Student: A tryptophan sits in a helix at the binding site of this target, a UvdE family UV endonuclease from Paenibacillus.

The target sequence is: MTLENDDKTFTAQETLAVCQNLGVPMVLDIHHQWVNNDGEKPWELWSDILKTWQGNLAQADATLDQPLPPKIHVSSPKSPTELRSHADGVEVAPLLAFLREIAPYTPALDVMIEAKSKDTALFDLMKDLSNFSEEGVKILSEASVEVLA

The starting minibinder is: HPLRINFGVRDDDDDDVRSRAYFEYEFVLPDDDDDDDDGYAFLFVYPEIFGDATLFRVSIEADDDLNDDQKARLREIIEDVIAEARRIFRSR

Folding the sequences together gives this model.
């Protein structure tokens, strides 16, 4: 079982407290945290979020040869009247800022892109990431990258 | 040491995974101290694939004007739902 933070009721910090109490992994949704927070940056919670993936309960029923990597979600806005404008390329910059902050102590991360355009959203994100190849972003495949601190 | 990232993609309209295996629970959160402003919340349970494993993700959608008592009750409900789902979906 995992629990994801929502965009209006429980902040990422409140969701983390529930995950810690239950011993379940937290799925951080970056966009939800941006619009529903207690004034924190998302990377400020990450070390505790990462610990929810490393707990015995998180790994206990997995018949895996390896530990589960942590997973986050990156969503498109659902509200047509959102308060923050949604510009091309801006989503890459905030996402990359988060990735760079966590990179020193996070060896692996899975990122789920939730968007109506499916594979097109992934291709556009990978294209945008390739523009940072001289700034510590290495393209590994059509759907994987490395980020240096 | 670099951070290795793998991307996945999910369509908002892709029903193969979401609609087949998700549970949806609706809750009414009474406001005992005030007028008749009840709160409403939904808990969604989705299957999510991690390599060879399937985990279940809980997501919440609720009114944005819940008071502290309603939020505390909703937290208890979330904890109860997760504990029961964990018992049901455990492989053994």
């Amino acid at each position: 079982m995992t629990l994801e933070n929502d965009d209006k009721t429980f902040t990422a910090q409140e969701t983390l407290a529930v995950c810690q109490n239950l011993g379940v992994p937290m799925v951080l949704d970056i966009h939800h945290q941006w619009v529903n927070n207690d004034g924190e940056k998302p990377w400020e919670l990450w070390s505790d979020i990462l610990k929810t993936w490393q707990g015995n309960l998180a790994q206990a029923d997995a018949t895996l040869d390896q530990p589960l990597p942590p997973k986050i979600h990156v969503s498109s806005p659902k509200s047509p009247t959102e308060l923050r404008s949604h510009a091309d390329g801006v989503e890459v910059a905030p996402l990359l800022a988060f990735l760079r902050e966590i990179a020193p102590y996070t060896p692996a991360l899975d990122v789920m892109i939730e968007a109506k355009s499916k594979d097109t959203a992934l291709f556009d994100l990978m294209k945008d990431l390739s523009n940072f190849s001289e700034e510590g972003v290495k393209i590994l495949s059509e759907a994987s990258v490395e980020v240096l601190a | 040491h670099p951070l290795r990232i793998n991307f996945g993609v999910r369509d908002d309209d892709d029903d193969d995974v979401r609609s087949r295996a998700y549970f949806e629970y609706e809750f009414v959160l009474p406001d005992d101290d005030d007028d008749d402003d009840d709160g409403y919340a939904f808990l969604f349970v989705y299957p999510e694939i991690f390599g060879d494993a399937t985990l279940f993700r809980v997501s919440i959608e609720a009114d944005d004007d819940l008071n502290d008592d309603q939020k505390a009750r909703l937290r208890e409900i979330i904890e109860d739902v997760i504990a029961e789902a964990r018992r049901i979906f455990r492989s053994r």

How do they meet?

Tutor: The binder's first strand pairs with target strands around Val111 and Val145, its fourth strand pairs with the target's N-terminus, and its helix covers target Phe10 and Leu22. Binder Phe50 touches that tryptophan, Trp53. All structures here are computed, and each effect comes from comparing predicted interfaces, with nothing measured.

Student: Is the binder candidate L55Q/L74H worth keeping?

Tutor: No, predicted binding declines against the baseline, the best design so far. Binder residue 55 moves from target Thr2 to Leu68, while His74 touches target Phe10 as leucine does. Binder Phe50 also loses target Trp53. Both substitutions replace leucine with something polar, but their effects can't be separated.

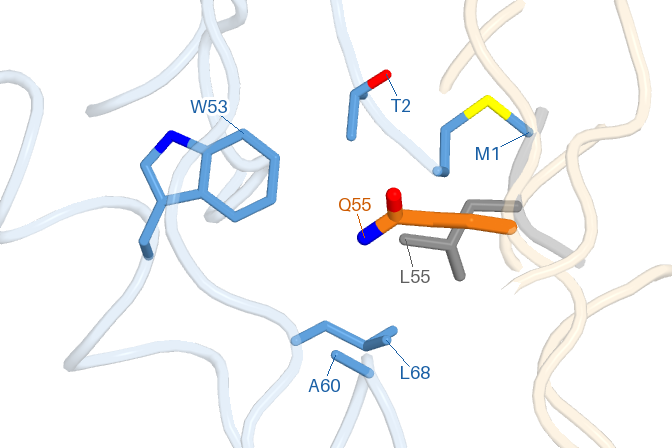
L55Q near target Thr2, Trp53 and Leu68, with the old side chain gray, the new one orange and target residues blue. Here and below, any dashes link polar atoms that lie close in one sampled model; the text counts only contacts that most of the models share.

Student: Briefly, what does L3N do?

Tutor: It leaves predicted binding about as is, so the baseline stays. Binder Leu3 lies against target Leu99, Ile102, Ala103, Thr106 and Ala108. Asparagine retains only Ala103 of these, but reaches Pro107 and adds a hydrogen bond to the Val147 backbone, which may compensate.

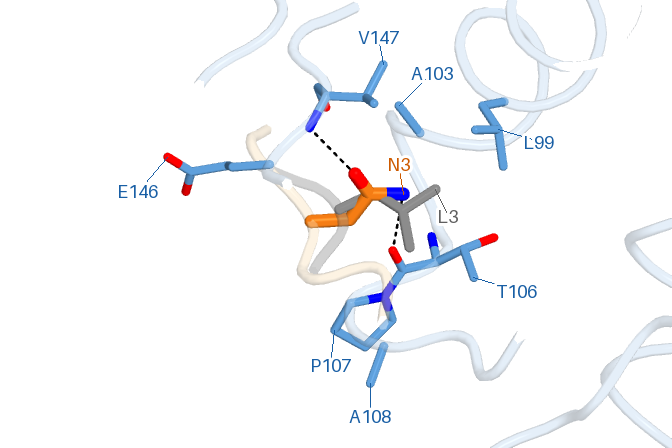
L3N among target Leu99, Ala103, Pro107 and Val147.

Student: How does F56N/V58Y compare with the baseline?

Tutor: It is predicted to bind worse, and the model can't place it reliably. In the baseline, binder Phe56 and Val58 pair with the target backbone at Thr2 and Glu4, their side chains covering Met1 and Leu3. Either substitution might disturb that pairing.

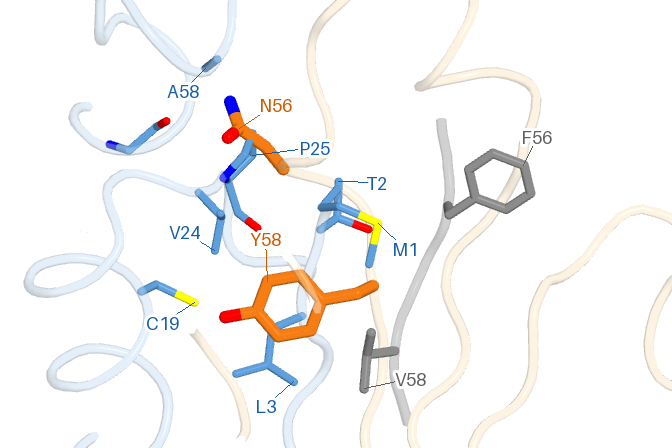
F56N/V58Y laid onto the earlier design's pose, near target Met1, Thr2 and Leu3.

Student: Would E48T be worth adopting?

Tutor: No, computed binding falls, again with an uncertain pose. Binder Glu48 forms a salt bridge with target Lys71 and a hydrogen bond to His73. Threonine is shorter and uncharged, so it probably can't replace them.

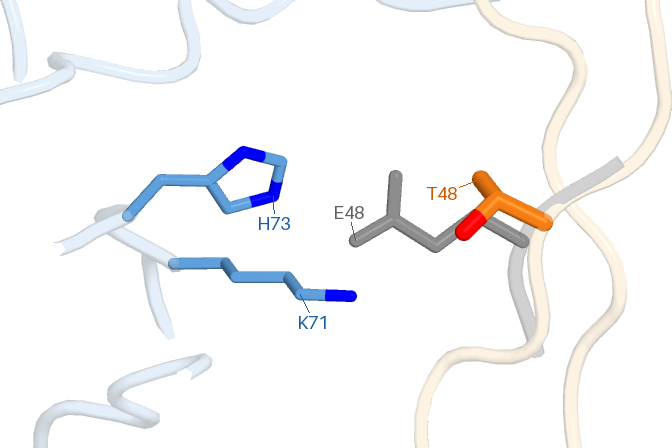
E48T beside target Lys71 and His73.

Student: What is the effect of D12S/A62V?

Tutor: It erodes predicted binding. Binder Ser12 rests on target Glu114, which aspartate only grazes. Val62 meets target Thr9 but lacks alanine's backbone hydrogen bond to Lys8. That loss may matter, though neither substitution is tested alone.

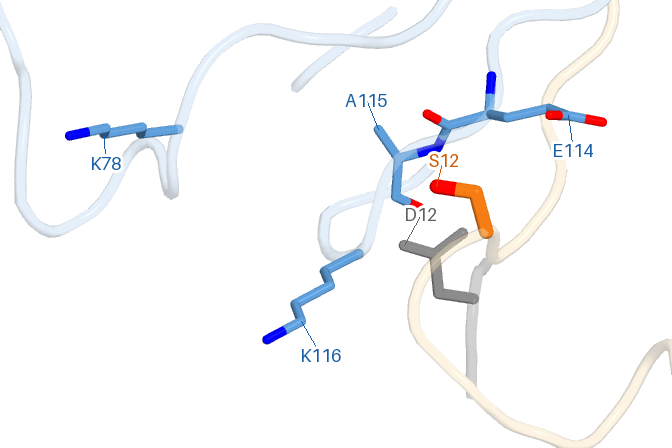
D12S near target Glu114, Ala115 and Lys116.

Student: Where does D13S stand against the baseline?

Tutor: It is expected to bind comparably and isn't kept. Neither side chain at this binder loop position holds a lasting contact with the target.

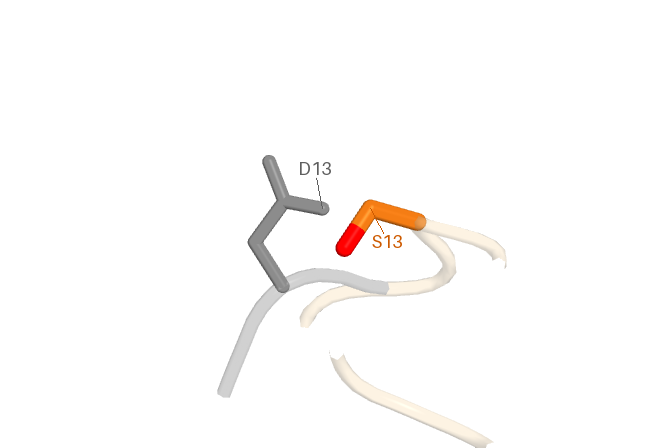
D13S with the old binder laid onto the new pose, and no target residue close enough to draw.

Student: Does L66Y earn a place?

Tutor: No, modelled binding declines. Leucine in this binder loop only brushes target Thr9. Tyrosine settles against it, but binder Ala62 loses its hydrogen bond to target Lys8, so the larger ring may displace the neighbouring backbone.

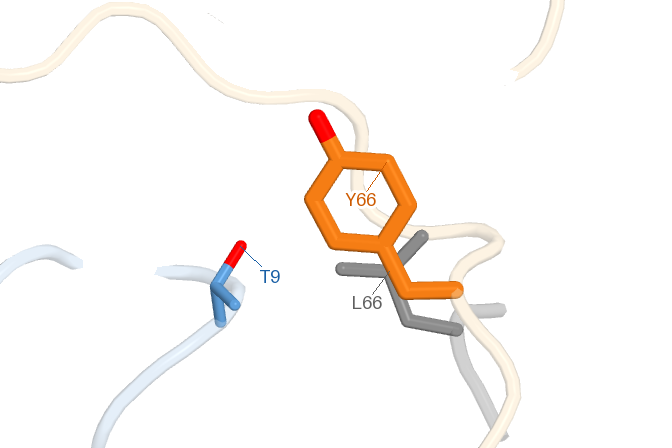
L66Y next to target Thr9.

Student: How does G8T change things?

Tutor: It boosts predicted binding and becomes the baseline. Binder residue 8 keeps its backbone hydrogen bonds to target Val111 and Ile113. Elsewhere, binder Asp12 gains target Glu114 and Ala115, and binder Ile49 bonds to target Lys71. Threonine favors strands far more than glycine does, so it may steady the pairing.

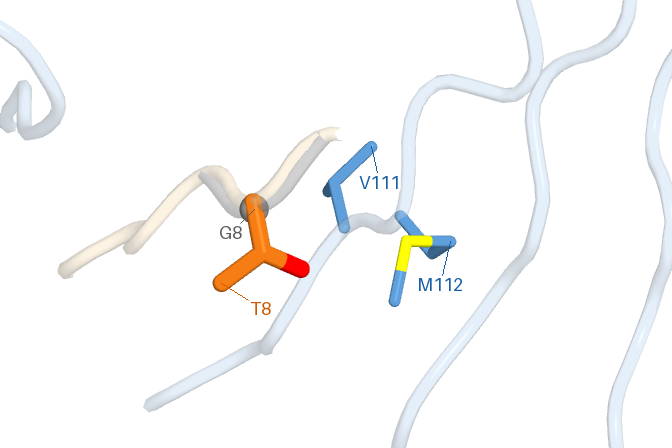
G8T alongside target Val111 and Met112.

Student: How does L3I compare with that baseline?

Tutor: It is predicted to bind far worse. Isoleucine loses target Leu99 and picks up Leu109 and Val147, while binder Val58 loses its backbone pairing with target Glu4. Since asparagine is tolerated here, hydrophobicity can't be the explanation. Branching next to the backbone may fit poorly.

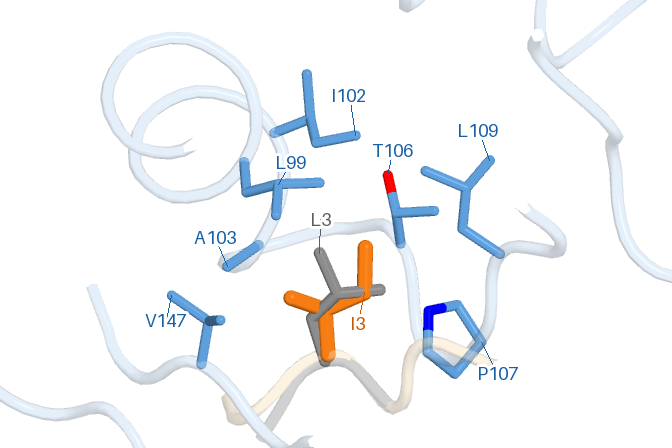
L3I among target Leu99, Ile102, Leu109 and Val147.

Student: Is I60L worth keeping?

Tutor: Not especially; computed binding barely changes. Leucine in the binder's fourth strand reaches target Thr9 and Phe10, where isoleucine makes little contact. Binder residues 9, 11 and 12 lose contacts, however, perhaps cancelling the gain.

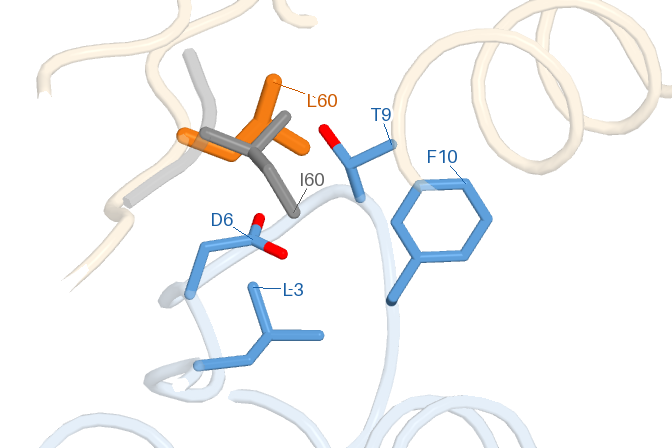
I60L near target Thr9 and Phe10.

Student: What does P2R do to binding?

Tutor: It sharply erodes it in the prediction. Arginine touches target Glu146 and Leu148 just as proline does, so the local contacts don't explain the drop. Proline's rigidity may help position the start of the binder's first strand.

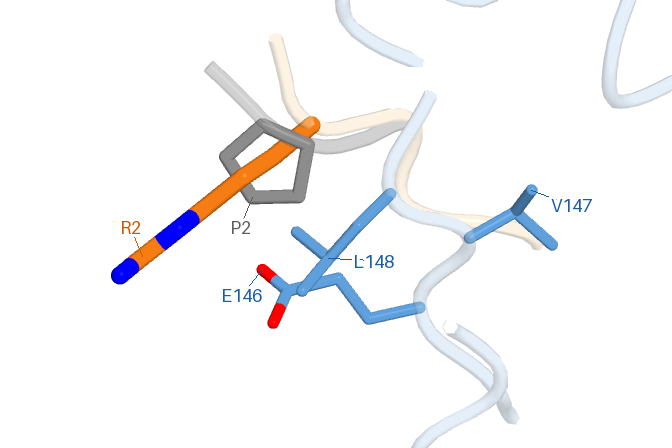
P2R beside target Glu146, Val147 and Leu148.

Student: How does F50H measure up?

Tutor: It is expected to bind worse than the baseline. Binder Phe50 lies against target Thr2, Val27, Trp53 and Lys71. Histidine keeps Lys71 but shifts toward Leu68, hydrogen bonding to Asp110 and the Pro69 backbone. Binder Glu48 also loses its bond to target His73. The new polar bonds apparently don't repay the lost packing.

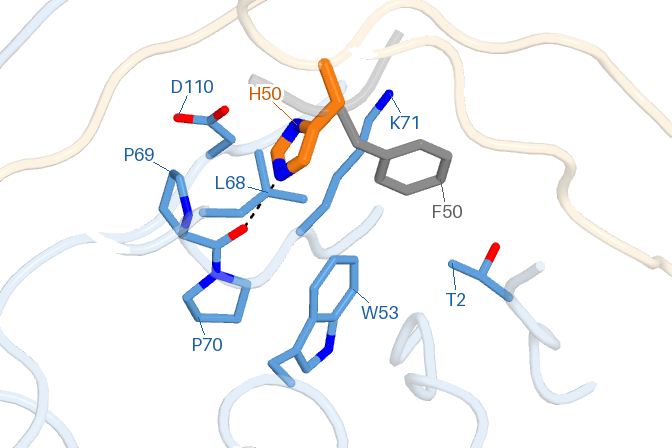
F50H among target Trp53, Pro69, Lys71 and Asp110.

Student: Would the combination P2R/F50H be worth adopting?

Tutor: No, predicted binding declines steeply. Binder Arg2 now forms a salt bridge with target Glu146, and His50 touches target Trp53 but still misses Thr2 and Val27. Binder Val58 loses its pairing with target Glu4. Each substitution is unfavorable alone, and neither rescues the other.

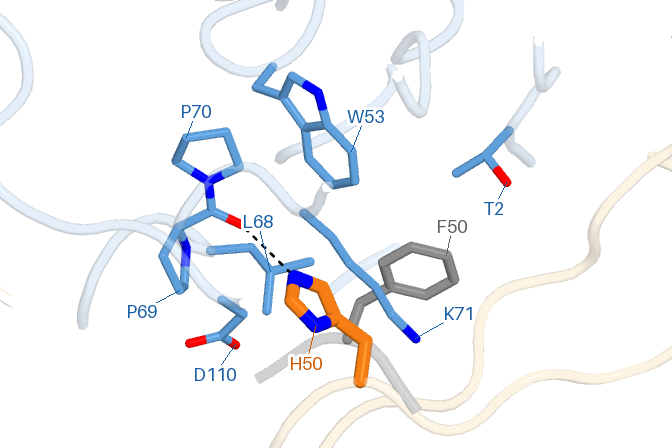
F50H within P2R/F50H, near target Trp53, Pro69 and Asp110.

Student: What does R75F do?

Tutor: It greatly weakens modelled binding. Phenylalanine in the binder's helix keeps arginine's contacts with target Phe10 and Val18 and adds Glu14. A nonpolar ring may suit that acidic neighbour less than a positive charge does. Binder residues 9, 11 and 12 lose contacts too.

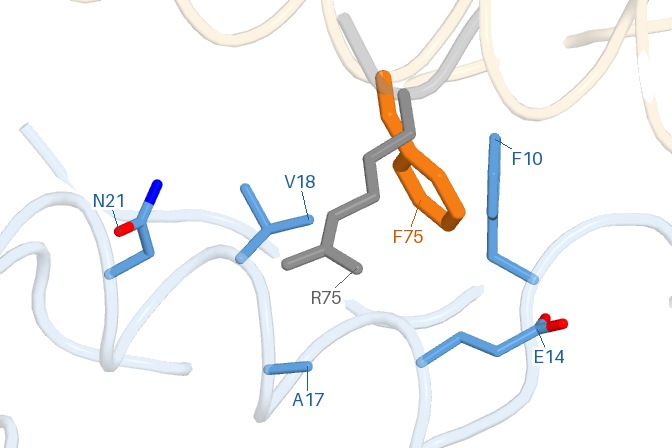
R75F facing target Phe10, Glu14 and Val18.

Student: How does R86Q fare against the baseline?

Tutor: It is predicted to bind better and is carried forward. Glutamine, late in the binder's helix, keeps target Met1 but gives up Val24 and arginine's hydrogen bond to the Leu22 backbone. Binder Asp13 gains target Lys116, while binder Arg10 loses a salt bridge with target Glu114. These contacts don't readily explain the gain.

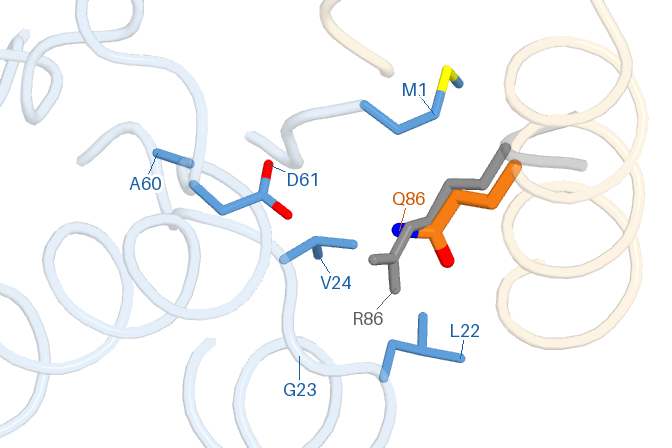
R86Q near target Met1, Leu22 and Val24.

Student: Is F56P one to keep?

Tutor: No, computed binding drops heavily. Proline still touches target Met1 and keeps some backbone pairing with Thr2, but a further hydrogen bond to Thr2 disappears, and binder Ala85 loses target Met1. Proline has no amide hydrogen and probably distorts the binder's fourth strand.

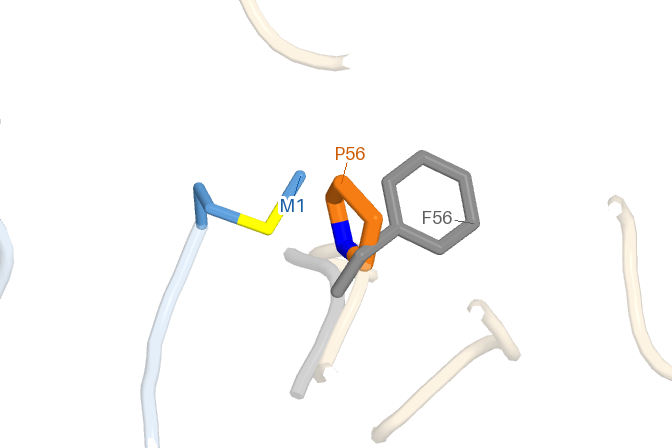
F56P beside target Met1.

Student: What is the effect of D11E/R57H?

Tutor: It boosts predicted binding and becomes the baseline. Binder His57 trades arginine's salt bridge with target Glu4 for hydrogen bonds to Thr2 and Glu4, keeping Val27 and His73 and adding Leu3. Binder Glu11 replaces packing on target Lys118 with a backbone hydrogen bond, though it approaches the like charge of Asp119. Binder Arg10 regains its salt bridge with target Glu114. The credit belongs to the pair.

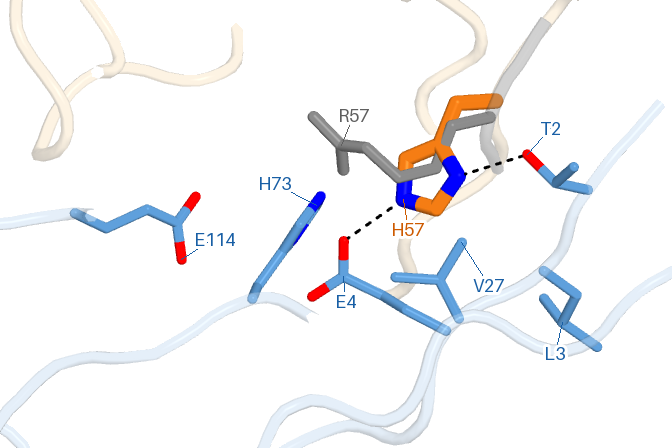
R57H among target Thr2, Leu3, Glu4, Val27 and His73.

Student: How does P2R/A83I compare with that baseline?

Tutor: It is expected to bind worse. Binder Arg2 adds target Leu148 to proline's contact with Glu146, and Ile83 rests on target Leu22, which alanine hardly reaches. The added contacts don't explain the decline. P2R's earlier results make it the suspect, but A83I isn't tested alone.

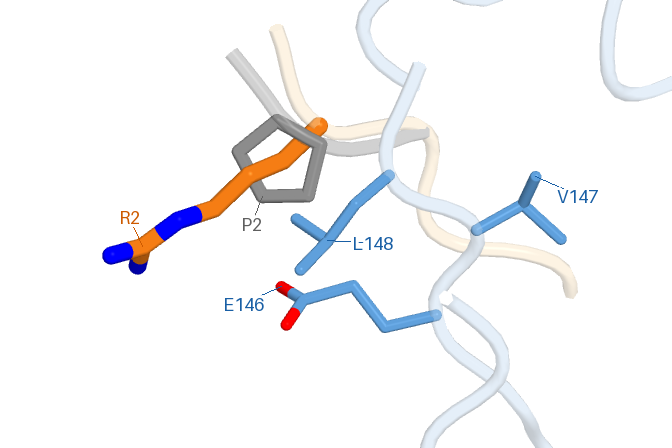
P2R within P2R/A83I, near target Glu146 and Leu148.

Student: Which design is best overall?

Tutor: The one carrying G8T/D11E/R57H/R86Q. It is predicted to bind far better than the start, with a confidently modelled interface.

Its sequence is: HPLRINFTVREDDDDDVRSRAYFEYEFVLPDDDDDDDDGYAFLFVYPEIFGDATLFHVSIEADDDLNDDQKARLREIIEDVIAEAQRIFRSR

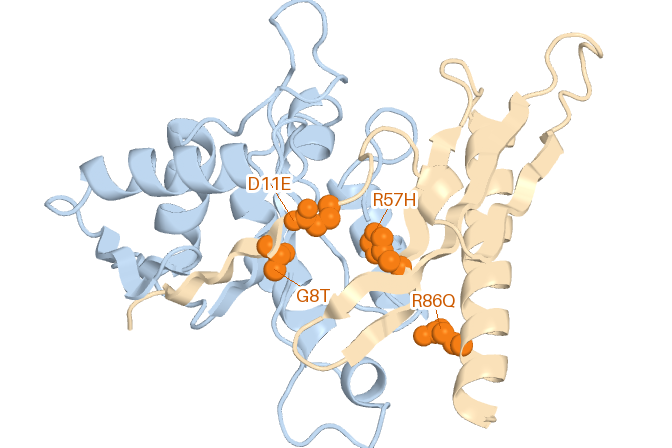
The final complex, with the target pale blue, the binder pale orange and side chains that differ from the start as orange spheres.

Student: So what does this target want from a binder?

Tutor: The predictions favor strand pairing through binder residues 3 to 8 and 56 to 58, with threonine over glycine at 8. Binder Ile5 and Phe7 occupy a hydrophobic patch including target Val111, Leu122 and Val145, though neither is varied here. Binder position 3 accepts leucine or asparagine.

They also favor binder Pro2, an acid at 48 for target Lys71 and His73, phenylalanine at 50 against target Trp53, arginine at 75 near target Phe10, and glutamine at 86 beside target Met1. Binder His57 and Glu11 are favored together.

The predictions argue against binder Arg2, Ile3, Thr48, His50, Pro56, Tyr66 and Phe75, and suggest caution with added contacts that come at the cost of existing backbone hydrogen bonds.